# Reading an antibody interface with a DM2 domain protein

The target is a DM2 domain-containing protein from Pseudomonadota. Its site combines a helical surface bearing a tryptophan with loops that present basic side chains and a methionine–phenylalanine pair.

Target sequence: MATKTTEKKAAAPKSAPKKETATKAASGTKPNALQQPLKPSPELAAIVGDNPLPRGEVVSKVWEHIKKHNLQNPENKREILADDKLKKIFGKDKCSMFEMNKHLAAHLKS

Our binder is an antibody Fv, starting as: VH: EVQLVESGGGLVQPGGSLRLSCAASGFTFSKSYMNWVRQAPGKGLEWVGQILDKANNYTTHYAESVKGRFTISRDDSKNSLYLQMNSLKTEDTAVYYCARESPENLGLYYWGQGTTVTVSS VL: DIVMTQTPLSLSVTPGQPASISCKSSQSLFQIDGDNVLNWVLQKPGQSPQRLIYEVSKRASGVPDRFSGSGSGTDFTLKISRVEAEDVGVYYCMQTGETSTFGQGTKLEIK

Predicted complex (target, then binder):
Amino acid sequence: MATKTTEKKAAAPKSAPKKETATKAASGTKPNALQQPLKPSPELAAIVGDNPLPRGEVVSKVWEHIKKHNLQNPENKREILADDKLKKIFGKDKCSMFEMNKHLAAHLKS
Amino acid sequence: EVQLVESGGGLVQPGGSLRLSCAASGFTFSKSYMNWVRQAPGKGLEWVGQILDKANNYTTHYAESVKGRFTISRDDSKNSLYLQMNSLKTEDTAVYYCARESPENLGLYYWGQGTTVTVSS
Amino acid sequence: DIVMTQTPLSLSVTPGQPASISCKSSQSLFQIDGDNVLNWVLQKPGQSPQRLIYEVSKRASGVPDRFSGSGSGTDFTLKISRVEAEDVGVYYCMQTGETSTFGQGTKLEIK
């Protein structure tokens, strides 16, 4: 997604919108951090490529890799069984899909 | 036959505490993810939290509305799930359901009958 | 938290006519759990909730084939091809991830 939205200004973001704003939780459609391209680490790039990508797209590509290589434990669908590429990201042979998202965030830079 | 029976509901004042239990039978409780879901009078369903199985280190997750106040625990030797509710508020008034989920069959596919908690002065 | 938004919030349907309920998530469910784990739950009047559809489109045991689910990503739909009197109740979509959330519910009535 979708997101947004943002109309986003074709224009450059020059008006000083405050990003902050954690208080803007009101269904906000502020520029979403998931939309900013982030550069993958070398280890992650082996799965998703070298080009900067939005975090949501990175997560989608990792899931495509997981599905393509049948890396979910069939007796526990929330557990990912790492192949050689994912081991370099997880630092171990398996982790839950929730723990995986933390590892992926650590491998992305703005 | 699969059964989930909640108990421990009742009337409690705001700021008070209450502990709910859910007794399970008819399935391998120790390999199930267990969940609490509540429903305020006249309102929709609200997920409260879950506790995973031993293989997942009994990890718990909570809805933001209850985080820090509610604690889910389980005793696999007694096939029992618990919800400790502290610092209760009037908006915690609801029927509380326990619900079963398993690692290979995700989704809440068996629900108990519920126990009613009323938080009122 | 992932917000699940159902529309409409109520339906009044003549028996034999179709019904359709939309459920939209604030984030792609595929990006969260890879399987679009989206469930539909029915609560009939005076009863505990019961599972209707799991994994987007799979019917739970005993659910008639007039119920079908579809969708992916952020947009999901429950359809009833021909509504019957026993279908009255409140329908909830639900995502199951690290945390789980329900939609607001859609009350189905027969007119």

All structures and outcomes here are computed by a model, and none is measured. Numbering runs sequentially along each chain, not by an antibody scheme. Binder residues are marked heavy-chain or light-chain. Each variant is built on and compared with the current lead, initially the starting design.

## Light-chain Gly97→Lys

Does light-chain Gly97→Lys make the antibody bind more tightly than the current lead?

Prediction: No, less tightly. The glycine only grazes target Arg78 and Phe98, and the variant cannot be placed reliably. A long, positive side chain may be hard to accommodate beside an arginine.

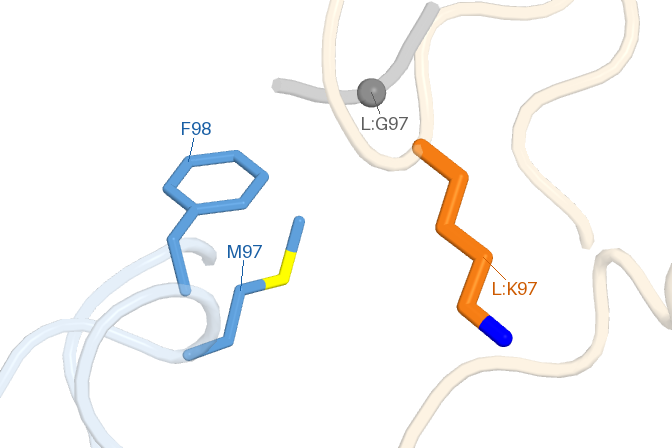
Light-chain Gly97→Lys is overlaid on the earlier pose, with the old residue gray, the new one orange, and target Met97 and Phe98 blue. The close-ups each come from a single predicted structure, whose polar contacts are dashed; the text follows the consensus of the predictions, so the two can differ.

## Light-chain Thr96→Ile

Is light-chain Thr96→Ile positive, negative, or null for affinity?

Prediction: Negative, most likely. The threonine makes only marginal contact with target Arg78, and the variant's pose is uncertain. Isoleucine removes a hydroxyl and adds bulk, but the contacts do not explain the loss.

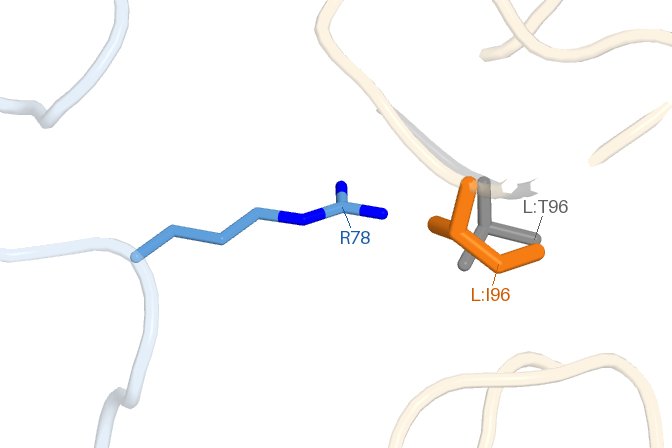
Light-chain Thr96→Ile is overlaid on the earlier pose beside target Arg78.

## Light-chain Asp35→Trp

In what direction, if any, would light-chain Asp35→Trp move binding?

Prediction: Downward. This CDR-L1 aspartate forms a salt bridge with target Lys67. We have no dependable pose for tryptophan, but a neutral ring cannot keep that charge pair, which plausibly accounts for the cost.

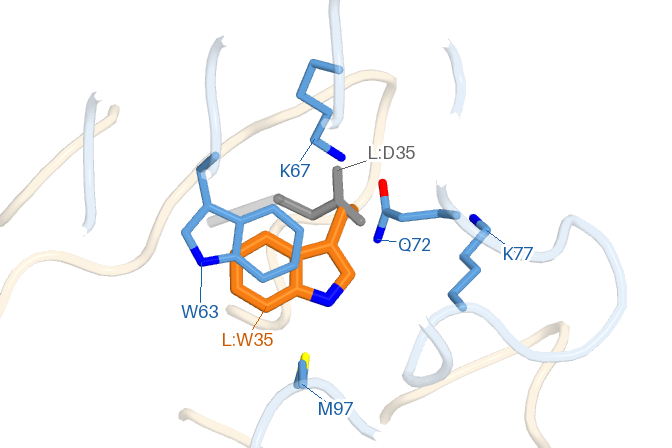
Light-chain Asp35→Trp is overlaid on the earlier pose near target Trp63, Lys67 and Gln72.

## Heavy-chain Leu106→Phe and light-chain Glu98→Tyr

Would you expect heavy-chain Leu106→Phe with light-chain Glu98→Tyr to loosen the binder's hold?

Prediction: No, the hold is about the same, and neither change is kept. The leucine rests against target Arg78 and the glutamate against target Phe98, while the new rings' contacts are uncertain. Both changes may be tolerated, or their effects may cancel.

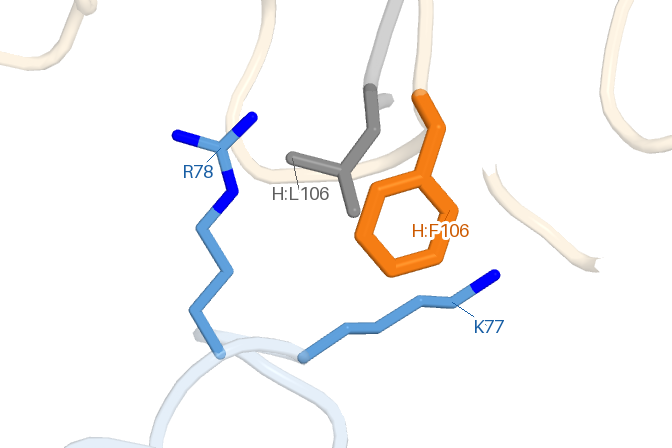
Heavy-chain Leu106→Phe is overlaid on the earlier pose beside target Lys77 and Arg78.

## Light-chain Phe30→His and Gly34→Ala

Does a variant with light-chain Phe30→His and Gly34→Ala bind more tightly than the current lead?

Prediction: No, less tightly. The phenylalanine lies across target Ser60, Trp63 and Glu64, and the glycine backbone hydrogen-bonds to target Lys67. No trustworthy pose emerges for the variant. The smaller, more polar histidine may cover the helix poorly, or alanine may strain the loop; we cannot separate the two.

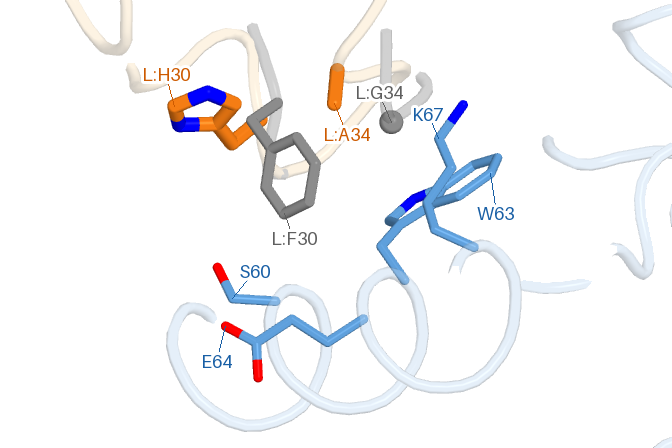
Light-chain Phe30→His and Gly34→Ala are overlaid on the earlier pose near target Ser60, Trp63, Glu64 and Lys67.

## Light-chain Gln31→Tyr

How would you rate light-chain Gln31→Tyr for affinity: positive, negative, or null?

Prediction: Negative, most likely. The glutamine sits against target Gly56, hydrogen-bonding to its backbone and to target Ser60. Tyrosine's placement is unresolved, but its rigid ring probably cannot reproduce the bonds of a flexible amide.

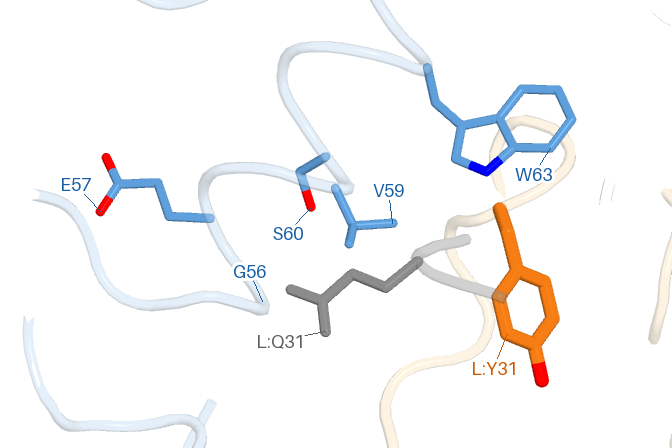
Light-chain Gln31→Tyr is overlaid on the earlier pose near target Gly56, Ser60 and Trp63.

## Heavy-chain Leu106→Asp

Which way, if any, would heavy-chain Leu106→Asp move binding?

Prediction: Downward. This CDR-H3 leucine leans on target Arg78, and the aspartate variant has no reliable pose. Opposite charges look attractive, but arginine also has a hydrocarbon stem, which leucine may suit better.

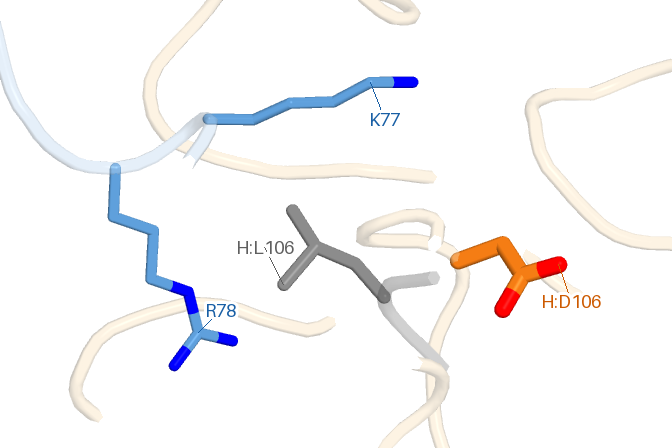
Heavy-chain Leu106→Asp is overlaid on the earlier pose beside target Lys77 and Arg78.

## Heavy-chain Glu104→Tyr

Would you expect heavy-chain Glu104→Tyr to loosen the hold?

Prediction: Yes, it loosens. The glutamate merely brushes target Pro74, Glu75 and Lys77, and the variant's pose is unclear. Such faint contacts explain little, though a bulky ring might disturb CDR-H3.

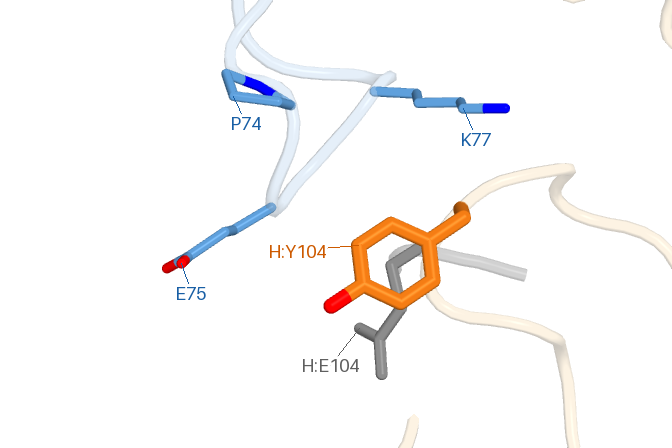
Heavy-chain Glu104→Tyr is overlaid on the earlier pose near target Pro74, Glu75 and Lys77.

## Light-chain Gln31→Gly

Does the light-chain Gln31→Gly variant bind more tightly than the current lead?

Prediction: No, less tightly, so the starting design remains the current lead. The variant cannot be positioned with confidence, but glycine has no side chain to reach target Gly56 and Ser60. Since tyrosine also loses here, the amide itself seems to matter.

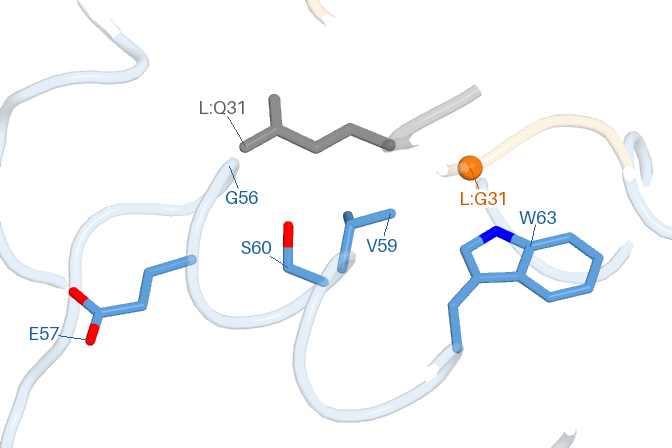
Light-chain Gln31→Gly is overlaid on the earlier pose near target Gly56, Ser60 and Trp63.

## Light-chain Asp33→Tyr

Is light-chain Asp33→Tyr positive, negative, or null for affinity?

Prediction: Positive, most likely, and this variant becomes the current lead. Aspartate contacts target Met97, whereas tyrosine lies against both Met97 and Phe98. An aromatic ring probably suits this nonpolar patch better than a carboxylate does.

The pose also shifts. The light-chain Thr96 backbone gains a hydrogen bond to target Arg78, while light-chain Gln31 loses its bond to the target Gly56 backbone.

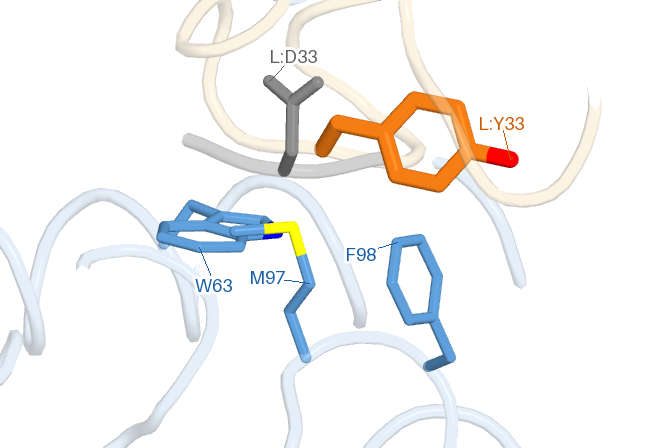
Light-chain Asp33→Tyr is shown with target Trp63, Met97 and Phe98.

## Heavy-chain Glu104→Ala

In what direction, if any, would heavy-chain Glu104→Ala move binding?

Prediction: No direction; it stays about level, and the current lead stands. The glutamate now rests against target Glu75, while alanine only skims target Glu75 and Lys77. Contact between two acidic residues may be worth little.

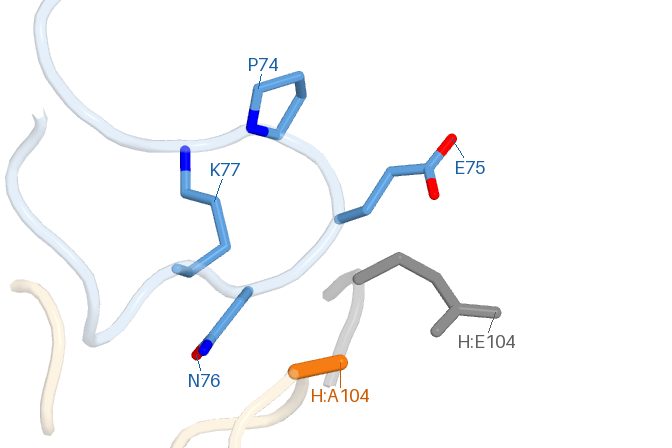
Heavy-chain Glu104→Ala is shown with target Pro74, Glu75, Asn76 and Lys77.

## Heavy-chain Leu106→Gln

Would you expect heavy-chain Leu106→Gln to loosen the hold?

Prediction: Yes, it loosens, so leucine stays. It now lies along both Lys77 and Arg78 of the target, whereas the glutamine variant lacks a dependable pose. With both aspartate and neutral glutamine losing, this position appears to prefer a nonpolar side chain.

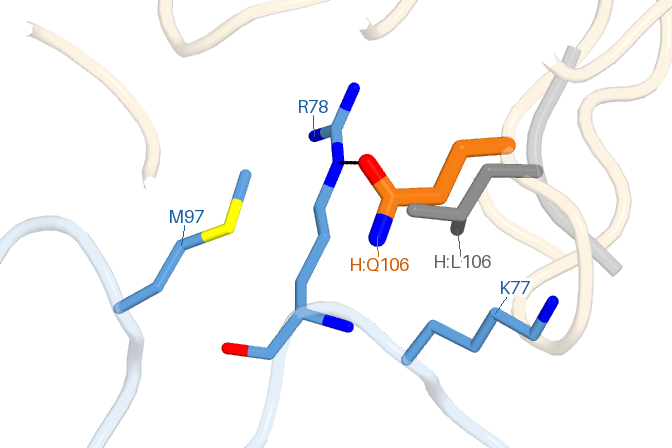
Heavy-chain Leu106→Gln is shown with target Lys77, Arg78 and Met97.

## Light-chain Gln31→Thr and Gly34→Lys

Does a variant with light-chain Gln31→Thr and Gly34→Lys bind more tightly than the current lead?

Prediction: No, far less tightly, and both changes are dropped. The glutamine contacts target Gly56, and the glycine backbone hydrogen-bonds to target Lys67; their replacements cannot be reliably placed. Threonine may be too short, and lysine may distort the loop or repel Lys67, but neither is tested alone.

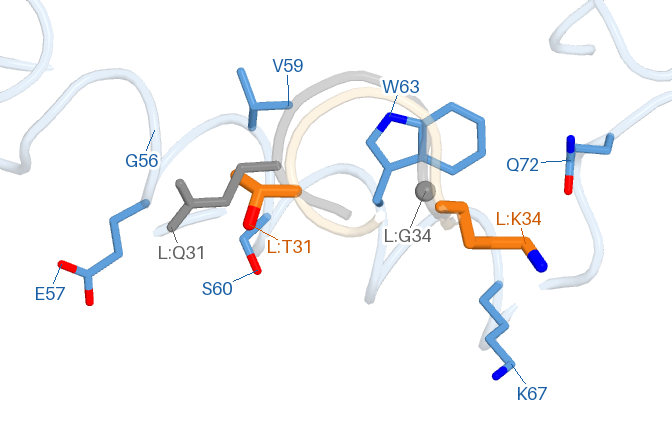
Light-chain Gln31→Thr and Gly34→Lys are shown with target Gly56, Ser60, Trp63 and Lys67.

## Heavy-chain Tyr33→Trp

How would you rate heavy-chain Tyr33→Trp for affinity: positive, negative, or null?

Prediction: Positive, most likely, and the change joins the current lead. This CDR-H1 tyrosine hydrogen-bonds to target Asn76 and rests on target Arg78. Tryptophan gives up the bond and lies against both.

The pose shifts, and target Arg78 loses its salt bridge with heavy-chain Glu101 and its hydrogen bond to the light-chain Thr96 backbone. Packing by the broader ring may outweigh these losses.

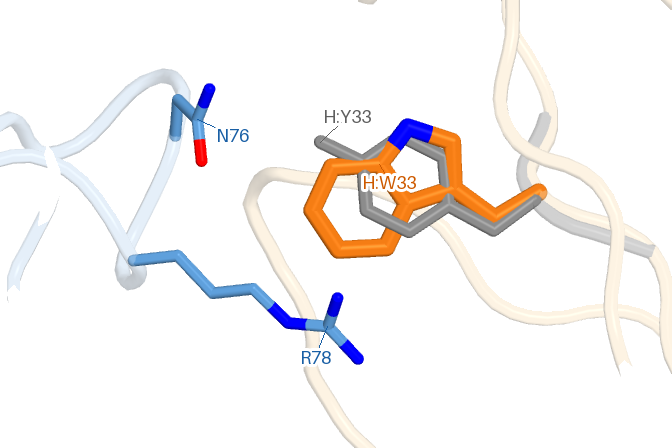
Heavy-chain Tyr33→Trp is shown with target Asn76 and Arg78, the old binder overlaid on the new pose.

## Heavy-chain Glu104→Ala and light-chain Glu98→Arg

Which way, if any, would heavy-chain Glu104→Ala with light-chain Glu98→Arg move binding?

Prediction: Upward, and both changes are carried forward. The pose shifts, and alanine trades glutamate's contact with target Glu75 for glancing ones with target Pro74, Glu75 and Lys77. Arginine meets target Phe98, as the light-chain glutamate does before it, and a cation may suit that aromatic ring better. Alanine's neutral result alone points toward arginine, but it comes from an earlier lead, so the credit remains uncertain.

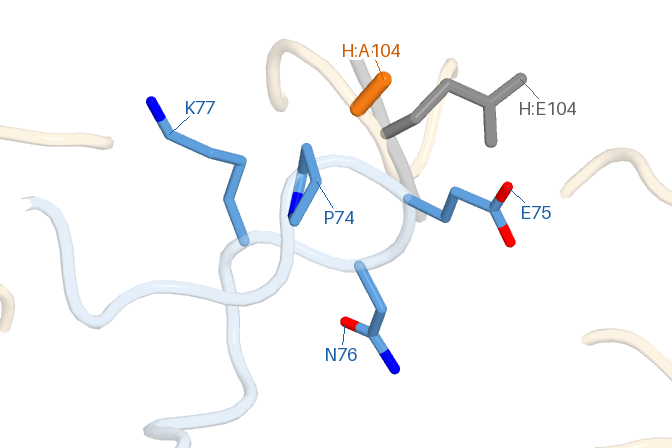
Heavy-chain Glu104→Ala is shown beside target Pro74, Glu75, Asn76 and Lys77.

## Light-chain Ile32→Leu

Would you expect light-chain Ile32→Leu to loosen the hold?

Prediction: No, it tightens it, and this variant becomes the current lead. Both side chains scarcely reach target Trp63 and Met97, so direct contact does not explain the gain. Neighboring light-chain Gln31 gains a hydrogen bond to target Ser60, suggesting that leucine lets CDR-L1 settle differently.

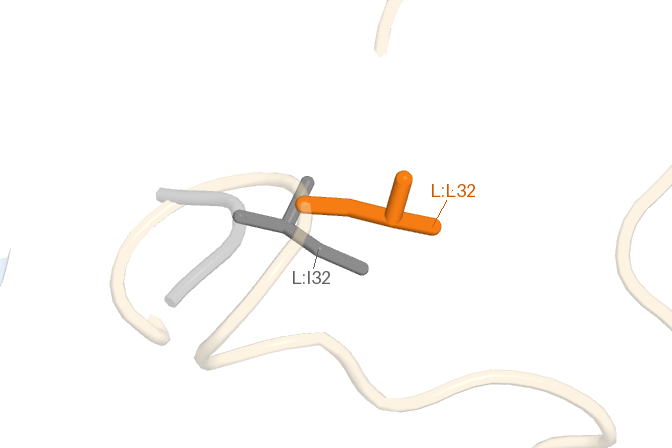
Light-chain Ile32→Leu is shown with no target residue close enough to draw.

## The overall best design

The best design carries heavy-chain Tyr33→Trp and Glu104→Ala with light-chain Ile32→Leu, Asp33→Tyr and Glu98→Arg. It is predicted to bind far better than the start, and its interface is modelled with confidence.

Final sequence: VH: EVQLVESGGGLVQPGGSLRLSCAASGFTFSKSWMNWVRQAPGKGLEWVGQILDKANNYTTHYAESVKGRFTISRDDSKNSLYLQMNSLKTEDTAVYYCARESPANLGLYYWGQGTTVTVSS VL: DIVMTQTPLSLSVTPGQPASISCKSSQSLFQLYGDNVLNWVLQKPGQSPQRLIYEVSKRASGVPDRFSGSGSGTDFTLKISRVEAEDVGVYYCMQTGRTSTFGQGTKLEIK

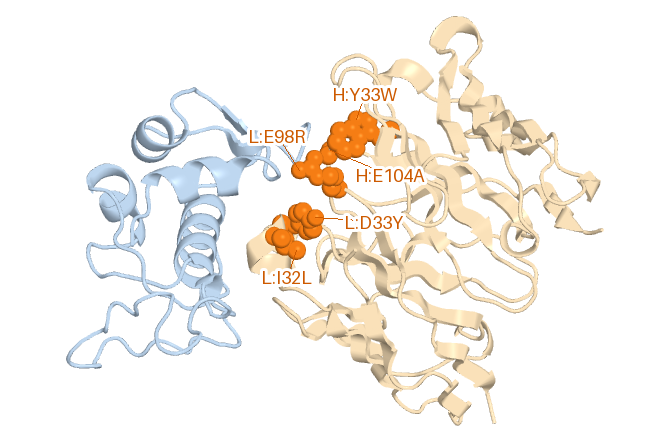
The final complex shows the target in pale blue and the binder in pale orange, with side chains that differ from the start as orange spheres.

## What does this target want from a binder?

At the target's loops, the predictions favor broad or nonpolar side chains. Heavy-chain Trp33 covers target Asn76 and Arg78, and heavy-chain Leu106 lies along target Lys77 and Arg78. Light-chain Tyr33 covers target Met97 and Phe98, with light-chain Arg98 also against Phe98.

Polar contacts surround this packing. Target Lys77 forms a salt bridge with light-chain Glu55 and a backbone hydrogen bond with heavy-chain Pro103, while target Arg78 bonds to heavy-chain Gln50 and the light-chain Gly97 backbone.

Along the helix, the predictions favor keeping the ring of light-chain Phe30, the amide of Gln31 and the small Gly34, with Leu32 in support. Light-chain Asp35 is preferred over tryptophan, although its salt bridge is absent from the final model.

They disfavor aspartate or glutamine at heavy-chain 106, tyrosine at heavy-chain 104, added bulk at light-chain 96 or 97, and replacing light-chain Gln31.